# Antibody variants against a Ribonuclease 3 domain

The target is the DRBM domain of Ribonuclease 3 from Caenorhabditis elegans.

Target sequence (residues written without a prefix): DAKSHLQQWCLAMRDPSSSEPDMPEYRVLGIEGPTNNRIFKIAVYYKGKRLASAAESNVHKAELRVAELALANLES

Starting antibody Fv (heavy chain H: and light chain L:, each numbered sequentially): VH: EVQLVESGAEVKKPGSSVKVSCKASGYSITKGVIHWVRQAPGQGLEWMGGIIPLFGRTYYAQKFQGRVTITADESTSTAYMELSSLRSEDTAVYYCARGILLFDEYEFVWGQGTTVTVSS VL: QSALTQPASVSGSLGQSVTISCTGTSSDFFSLFEVSWYQQHPGKAPNLMIYESKRASGVSNRFSGSKSGNTASLTISGLQAEDEADYYCSSSLFELTLVFGGGTKLTVL

Predicted structure:
Amino acid sequence: DAKSHLQQWCLAMRDPSSSEPDMPEYRVLGIEGPTNNRIFKIAVYYKGKRLASAAESNVHKAELRVAELALANLES
Amino acid sequence: EVQLVESGAEVKKPGSSVKVSCKASGYSITKGVIHWVRQAPGQGLEWMGGIIPLFGRTYYAQKFQGRVTITADESTSTAYMELSSLRSEDTAVYYCARGILLFDEYEFVWGQGTTVTVSS
Amino acid sequence: QSALTQPASVSGSLGQSVTISCTGTSSDFFSLFEVSWYQQHPGKAPNLMIYESKRASGVSNRFSGSKSGNTASLTISGLQAEDEADYYCSSSLFELTLVFGGGTKLTVL
């Protein structure tokens, strides 16, 4: 899936001289809406820089979407 | 330089469909998100929908759900928007645009627009 | 009605500054959603001017953006004749859904 793909991209770009691998980090930036219609805003970061953000109806869907957007932004 | 080149102007009859193309020049269509935005004469910008071409993932504005179909063809680096059941109020300029975030640097590049006129 | 409200028109004199506002529907709208600003001259496609507070590549430092709570602002200093155009705010965070304000016509006197 897109999250696994993004993780593999980050590992491939890892600085071999680093003592720790740089992994994608997902952060919930905010939650809006009533309990039965919530919107979760999530961003994904790599080495402190934002790769993408998305808002979806649940955390899992938002994480998948933001991983897709991150990969689309990084495609070269 | 990234450029988005849209297909030419169209004159359509009510009840028919129109399919506008948006060709990416200088890179593959799979980078970023392609959006479709229209502008009726004298009116503001209205988002219709978009696609993440790398994954074929689409979203549509609720107003257009059921009438609009957005696709992308990676092999020709071209995105398409098809609007069906045309009415006179669909007369507008239709823009494609690409949004992309490059490590905190956001780019949003617009095509030149395609005029679609719906008249009997 | 758009979820982003802009004044229909603003005006300013050559060399002066103007500010165009963009108001969201909730009191903390812009703490959750990012804002962008587009300039559109008659007969032309829009162009990105500002993403959040950062100018797009090639945009004059006369243009600046800010946001707080439910209000975002585009400020244009040192007004020039070519600044006369329509200006749109929009919200998006790389999601596929965009929302545009109704647009503001800037007249340079």
């Amino acid at each position: 899936d897109a999250k696994s793909h993004l993780q593999q991209w980050c590992l491939a770009m890892r600085d071999p001289s680093s003592s720790e691998p740089d992994m994608p980090e997902y952060r919930v930036l905010g939650i809006e809406g009533p309990t039965n219609n919530r919107i979760f805003k999530i961003a994904v970061y790599y080495k402190g820089k934002r790769l993408a953000s998305a808002a979806e109806s649940n955390v899992h869907k938002a994480e998948l979407r933001v991983a897709e957007l991150a990969l689309a932004n990084l495609e070269s | 330089e990234v450029q988005l080149v849209e297909s030419g102007a169209e004159v359509k009859k009510p009840g028919s469909s129109v399919k506008v193309s948006c060709k990416a020049s200088g890179y593959s269509i799979t980078k970023g998100v392609i959006h479709w935005v229209r502008q009726a004469p004298g009116q503001g910008l209205e988002w219709m929908g978009g696609i993440i071409p790398l994954f074929g993932r689409t979203y549509y504005a609720q107003k257009f759900q059921g009438r609009v179909t957005i696709t992308a063809d990676e092999s020709t680096s071209t995105a398409y928007m098809e609007l069906s059941s045309l009415r006179s109020e669909d007369t507008a300029v239709y823009y494609c645009a690409r949004g992309i975030l490059l490590f905190d640097e956001y780019e949003f590049v617009w095509g030149q627009g395609t005029t679609v006129t719906v008249s009997s | 009605q758009s979820a982003l409200t802009q004044p229909a028109s603003v005006s300013g004199s050559l060399g002066q500054s103007v500010t165009i506002s963009c108001t969201g529907t909730s009191s903390d709208f812009f703490s959750l959603f990012e804002v962008s600003w587009y300039q559109q001259h008659p007969g032309k496609a829009p162009n990105l001017m500002i993403y959040e507070s950062k100018r797009a590549s090639g945009v004059s430092n006369r243009f600046s953006g800010s946001k707080s709570g439910n209000t975002a602002s585009l400020t244009i200093s040192g007004l020039q004749a070519e600044d006369e155009a329509d200006y749109y705010c929009s919200s998006s965070l790389f999601e596929l859904t965009l929302v545009f304000g109704g647009g503001t016509k800037l007249t340079v006197l």

All structures and binding effects here are computed predictions, plausible perhaps, but never measured.

Variant 1 is H:K31H+H:G32I+H:L101Y. In the starting design, H:K31 rests against E75, H:G32 shares a backbone hydrogen bond with A72, and H:L101 touches R50 while its backbone bonds to N73. The variant scores far below the start and is dropped. It has no reliable pose from which to read contacts. Isoleucine may crowd the helix where glycine fits closely, but no single mutation can be blamed.

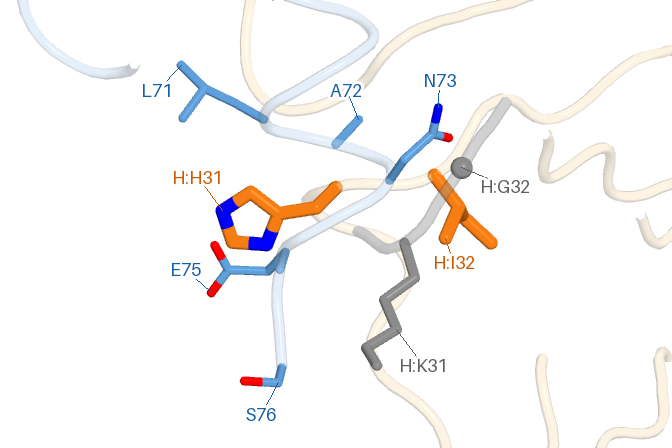
H:K31H+H:G32I laid onto the starting pose near A72, N73 and E75, with old side chains gray, new ones orange and target residues blue. These views use one predicted model apiece and draw its polar contacts as dashes; the discussion ignores those that don't recur across predictions.

Variant 2, L:F33G, removes a CDR-L1 ring that only grazes K41. It is predicted to boost binding and becomes the current lead. Glycine makes no lasting contact, but L:F29 now meets I39, L:S31 hydrogen-bonds to E32, and L:E34 lies against K41. Losing the bulk probably lets the loop settle onto the target's strands.

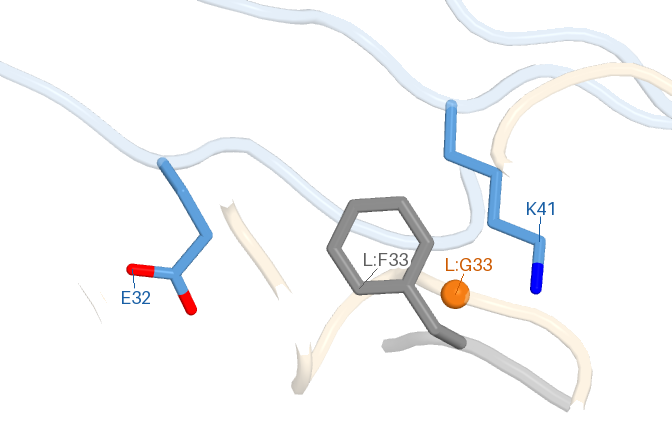
L:F33G beside target E32 and K41.

Variant 3, L:Y51S, shrinks a framework tyrosine that brushes R50. It scores level with the current lead and is not kept. Serine has no steady partner, suggesting that the ring contributes little, and new heavy-chain contacts with N73 and E75 bring no net gain.

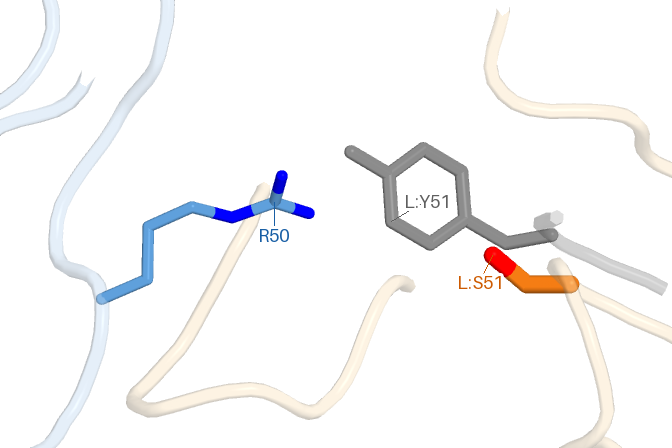
L:Y51S beside target R50.

Variant 4, H:R57T, replaces a CDR-H2 arginine that forms a salt bridge with E68 but also presses against the like-charged R65. It scores below the current lead and is set aside. Threonine touches R65 and hydrogen-bonds to E68, while light-chain packing on E32, I39 and K41 is lost. These losses and the missing salt bridge may outweigh the relief from repulsion.

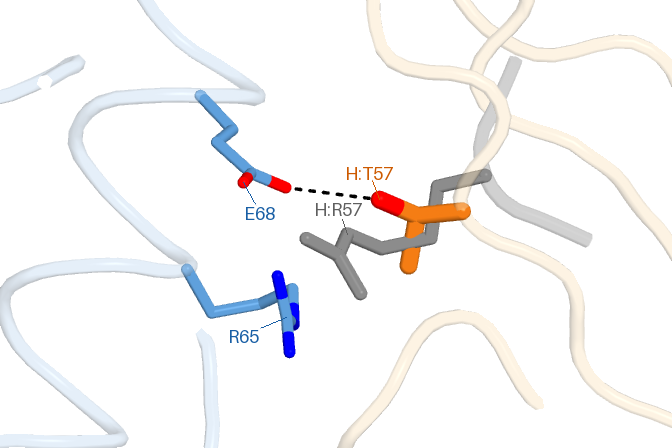
H:R57T with target R65 and E68.

Variant 5 is H:L54H+H:R57D+L:L32D. H:L54 covers L71 and A72, H:R57 meets R65 and E68, and L:L32 nestles among G30, E32, I39 and K41. The combination is predicted to diminish binding greatly and is discarded. Histidine gives up L71 and hydrogen-bonds to E75, H:D57 pairs with R65 but sits near the negative E68, and L:D32 touches only L29. Lost nonpolar packing and a new charge conflict are both plausible causes.

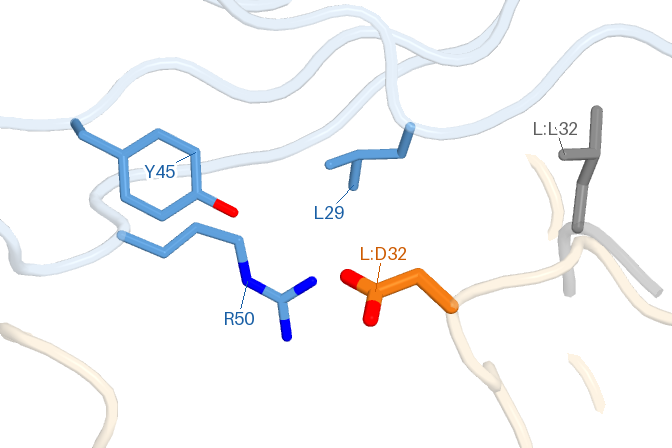
L:L32D near target L29, Y45 and R50, with the old binder laid onto the new pose.

Variant 6 is H:R57T+H:I100V+H:F103D. Besides the arginine at R65 and E68, it changes two CDR-H3 residues: H:I100, against N73, and H:F103, against K49, L51 and L74. It scores above the current lead, and all three mutations carry forward. Threonine hydrogen-bonds to E68, valine skims N73, and aspartate forms a salt bridge with K49, while H:K31 and H:L101 gain hydrogen bonds to N73. Since H:R57T alone scores lower, the benefit presumably depends on one or both CDR-H3 changes.

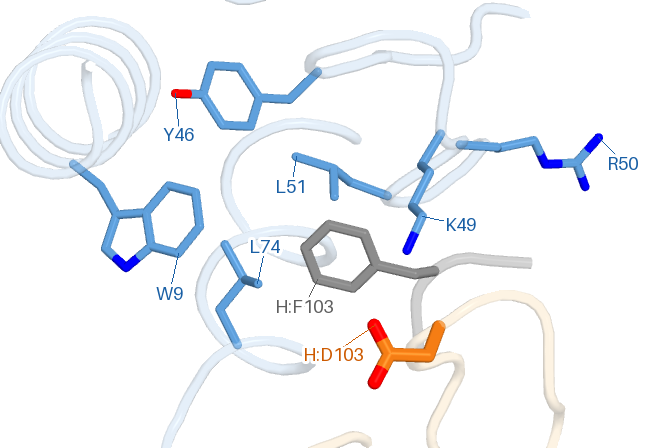
H:F103D among target residues including K49, L51 and L74.

Variant 7, H:L102T, alters a leucine in faint contact with N73 and L74. Predicted binding is essentially unchanged, so the current lead stands. Threonine just reaches N73, and the position seems too peripheral for this swap to matter.

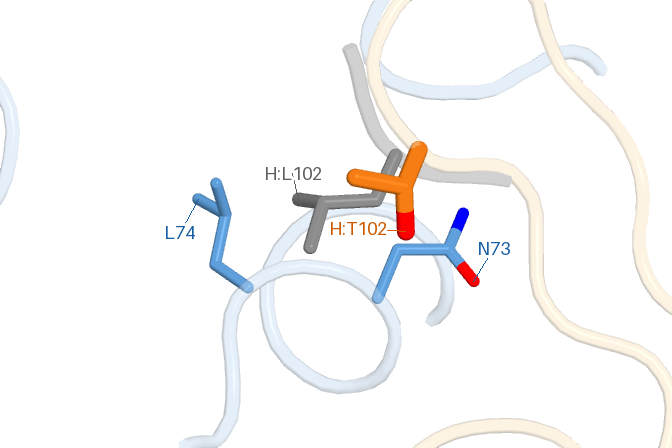
H:L102T near target N73 and L74.

Variant 8, H:F55L, replaces a CDR-H2 ring lying across A2, E68 and L71. It scores far below the current lead and is dropped. No dependable pose emerges, so contacts cannot explain the fall. Leucine is also hydrophobic, which suggests that the ring's broad, flat shape is what counts.

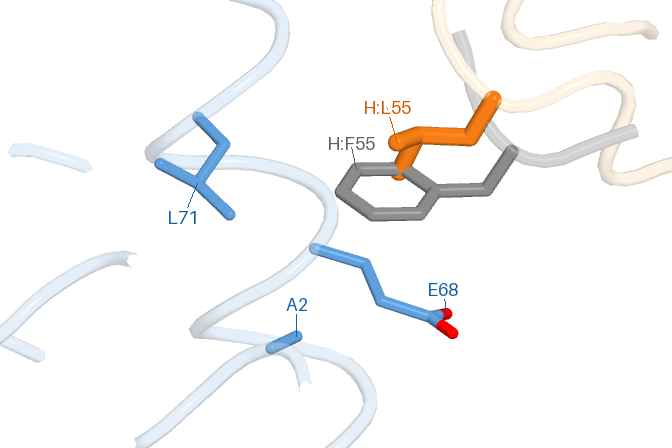
H:F55L with target A2, E68 and L71.

Variant 9 is H:F55K+H:L102K+L:S31P. It changes that same ring, the leucine skirting N73 and L74, and the serine hydrogen-bonded to E32. The set is predicted to diminish binding and is not adopted. H:K55 retains only E68, H:K102 finds no stable partner, and proline touches E32 without the hydrogen bond. Losing the ring probably contributes, though the contacts do not explain why the drop is milder than with H:F55L.

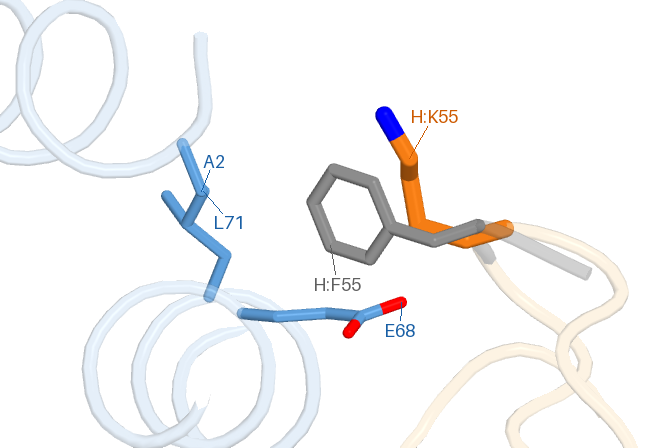
H:F55K with target A2, E68 and L71.

Variant 10, L:F29G, removes a ring resting on E32, G33 and I39. The result is roughly a tie, and the current lead stays. Glycine hardly reaches I39, but other light-chain residues pick up I31, E56 and S57, which may compensate.

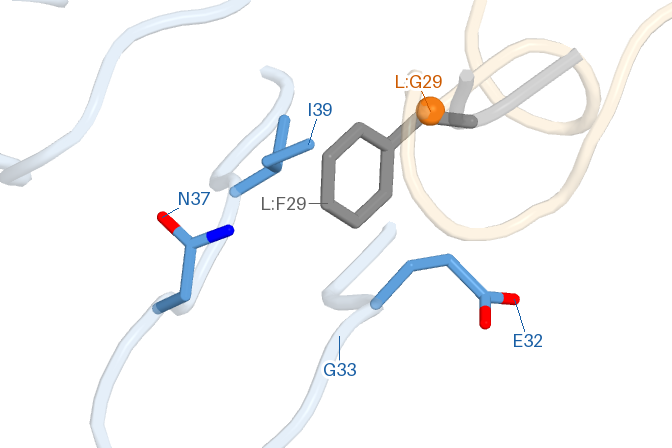
L:F29G near target E32, G33 and I39.

Variant 11 is L:L32D alone. The leucine contacts G30, E32, I39 and K41, and its backbone bonds to K41. The variant scores about the same as the current lead and is not kept. Aspartate only grazes K41 and R50, but L:F30 moves against E32 and K41, and L:E52 forms a salt bridge with R50. The light chain apparently adapts, hinting that variant 5 suffers mainly from its heavy-chain mutations, although the backgrounds differ.

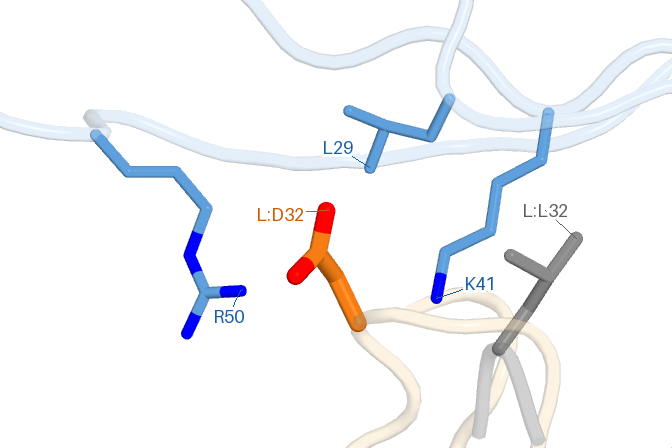
L:L32D near target L29, K41 and R50, with the old binder laid onto the new pose.

Variant 12, L:F94S, shrinks a CDR-L3 residue that leans on A55 and E56. It is predicted to boost binding and takes over as the current lead. Serine sits against A54, and neighboring L:E95 gains a backbone-to-backbone hydrogen bond with S53 and a hydrogen bond to N73. The smaller side chain likely lets the loop pair with the target's strand, outweighing some lost CDR-L1 packing.

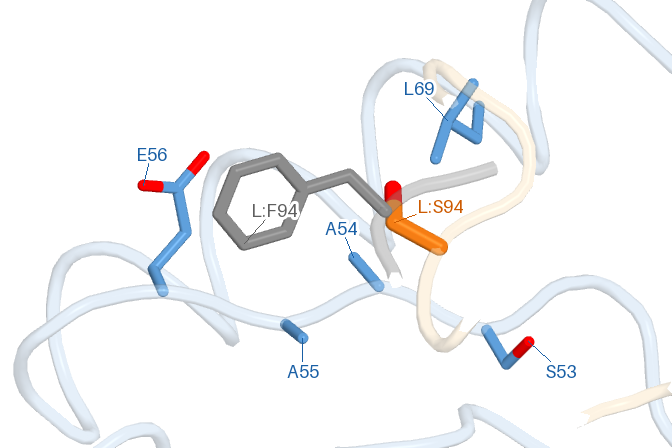
L:F94S beside target S53, A54, A55 and E56.

Variant 13, H:L54M, exchanges a leucine that now touches L71 and E75. Predicted binding holds steady, and leucine stays. Methionine keeps both contacts and adds A72, so a flexible nonpolar chain of similar size appears to serve equally well.

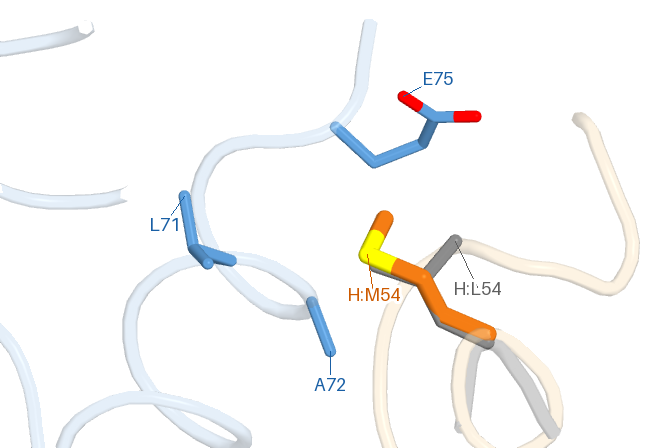
H:L54M with target L71, A72 and E75.

Variant 14, H:I52W, enlarges a CDR-H2 residue seated on L69. It scores far below the current lead and is rejected. Tryptophan spreads over R65, E68 and L69, but H:F55 loses A2, H:T57 loses R65, and L:E95 loses its backbone pairing with S53. The bulky ring probably wedges the surfaces out of their fit.

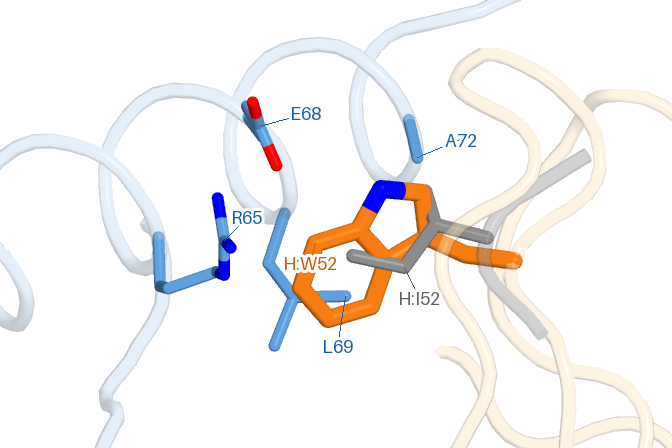
H:I52W against target R65, E68, L69 and A72.

Variant 15, H:F55Y, adds a hydroxyl to the ring covering A2, E68 and L71. It scores on a par with the current lead, which keeps phenylalanine. Tyrosine touches the same residues, supporting the idea that this site favors an aromatic ring.

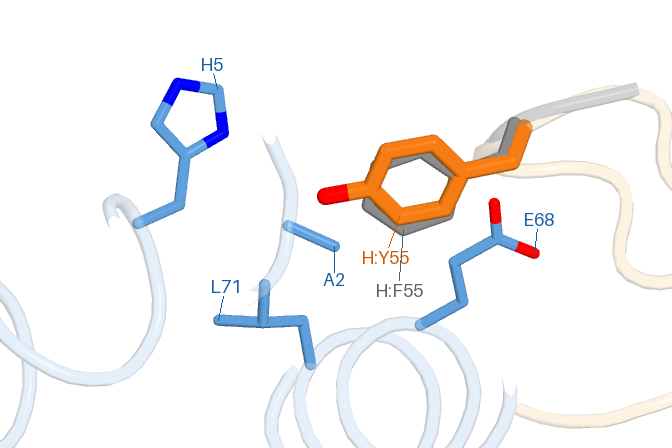
H:F55Y with target A2, H5, E68 and L71.

Variant 16, L:L32I, changes a leucine that now touches G30 and bonds through its backbone to K41. Predicted binding hardly moves, and the mutation is left out. Isoleucine preserves both interactions and adds packing on E32 and K41, again suggesting that this side chain's identity matters little.

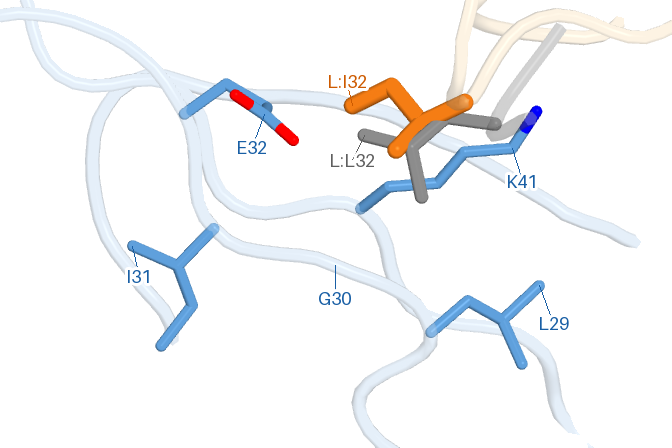
L:L32I near target G30, E32 and K41.

The best design overall is variant 12, which carries H:R57T+H:I100V+H:F103D+L:F33G+L:F94S and scores far above the start, with a confidently predicted interface.

Final sequence: VH: EVQLVESGAEVKKPGSSVKVSCKASGYSITKGVIHWVRQAPGQGLEWMGGIIPLFGTTYYAQKFQGRVTITADESTSTAYMELSSLRSEDTAVYYCARGVLLDDEYEFVWGQGTTVTVSS VL: QSALTQPASVSGSLGQSVTISCTGTSSDFFSLGEVSWYQQHPGKAPNLMIYESKRASGVSNRFSGSKSGNTASLTISGLQAEDEADYYCSSSLSELTLVFGGGTKLTVL

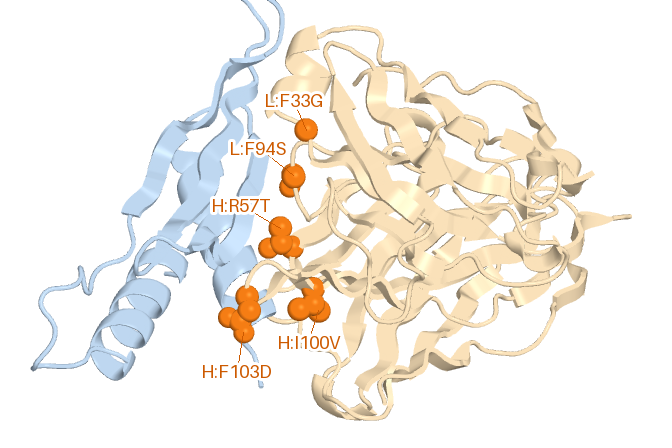
The final complex, with the target pale blue, the binder pale orange and side chains that differ from the start as orange spheres.

The predictions favor a binder that fits closely along the target helix running through R65 to L74. That means an aromatic ring at H:55, a medium nonpolar side chain at H:54, and a compact one such as isoleucine at H:52. H:G32 and H:L101 supply backbone hydrogen bonds to A72 and N73, while H:T30 and H:K31 hold E75. Threonine at H:57 is favored only in the company of H:V100 and H:D103, and the latter's salt bridge with K49 is not among the final contacts.

Along the target's strands, the predictions favor small residues at L:33 and L:94, apparently so that their acidic neighbors can engage: L:E34 with K41 and R50, and L:E95 with S53 and N73. Positions L:29, L:32, L:51 and H:102 tolerate the single mutations tried. The changes to avoid are tryptophan at H:52, loss of the ring at H:55 and, less certainly because they appear only in combinations, bulk at H:32, histidine at H:54 and aspartate at H:57.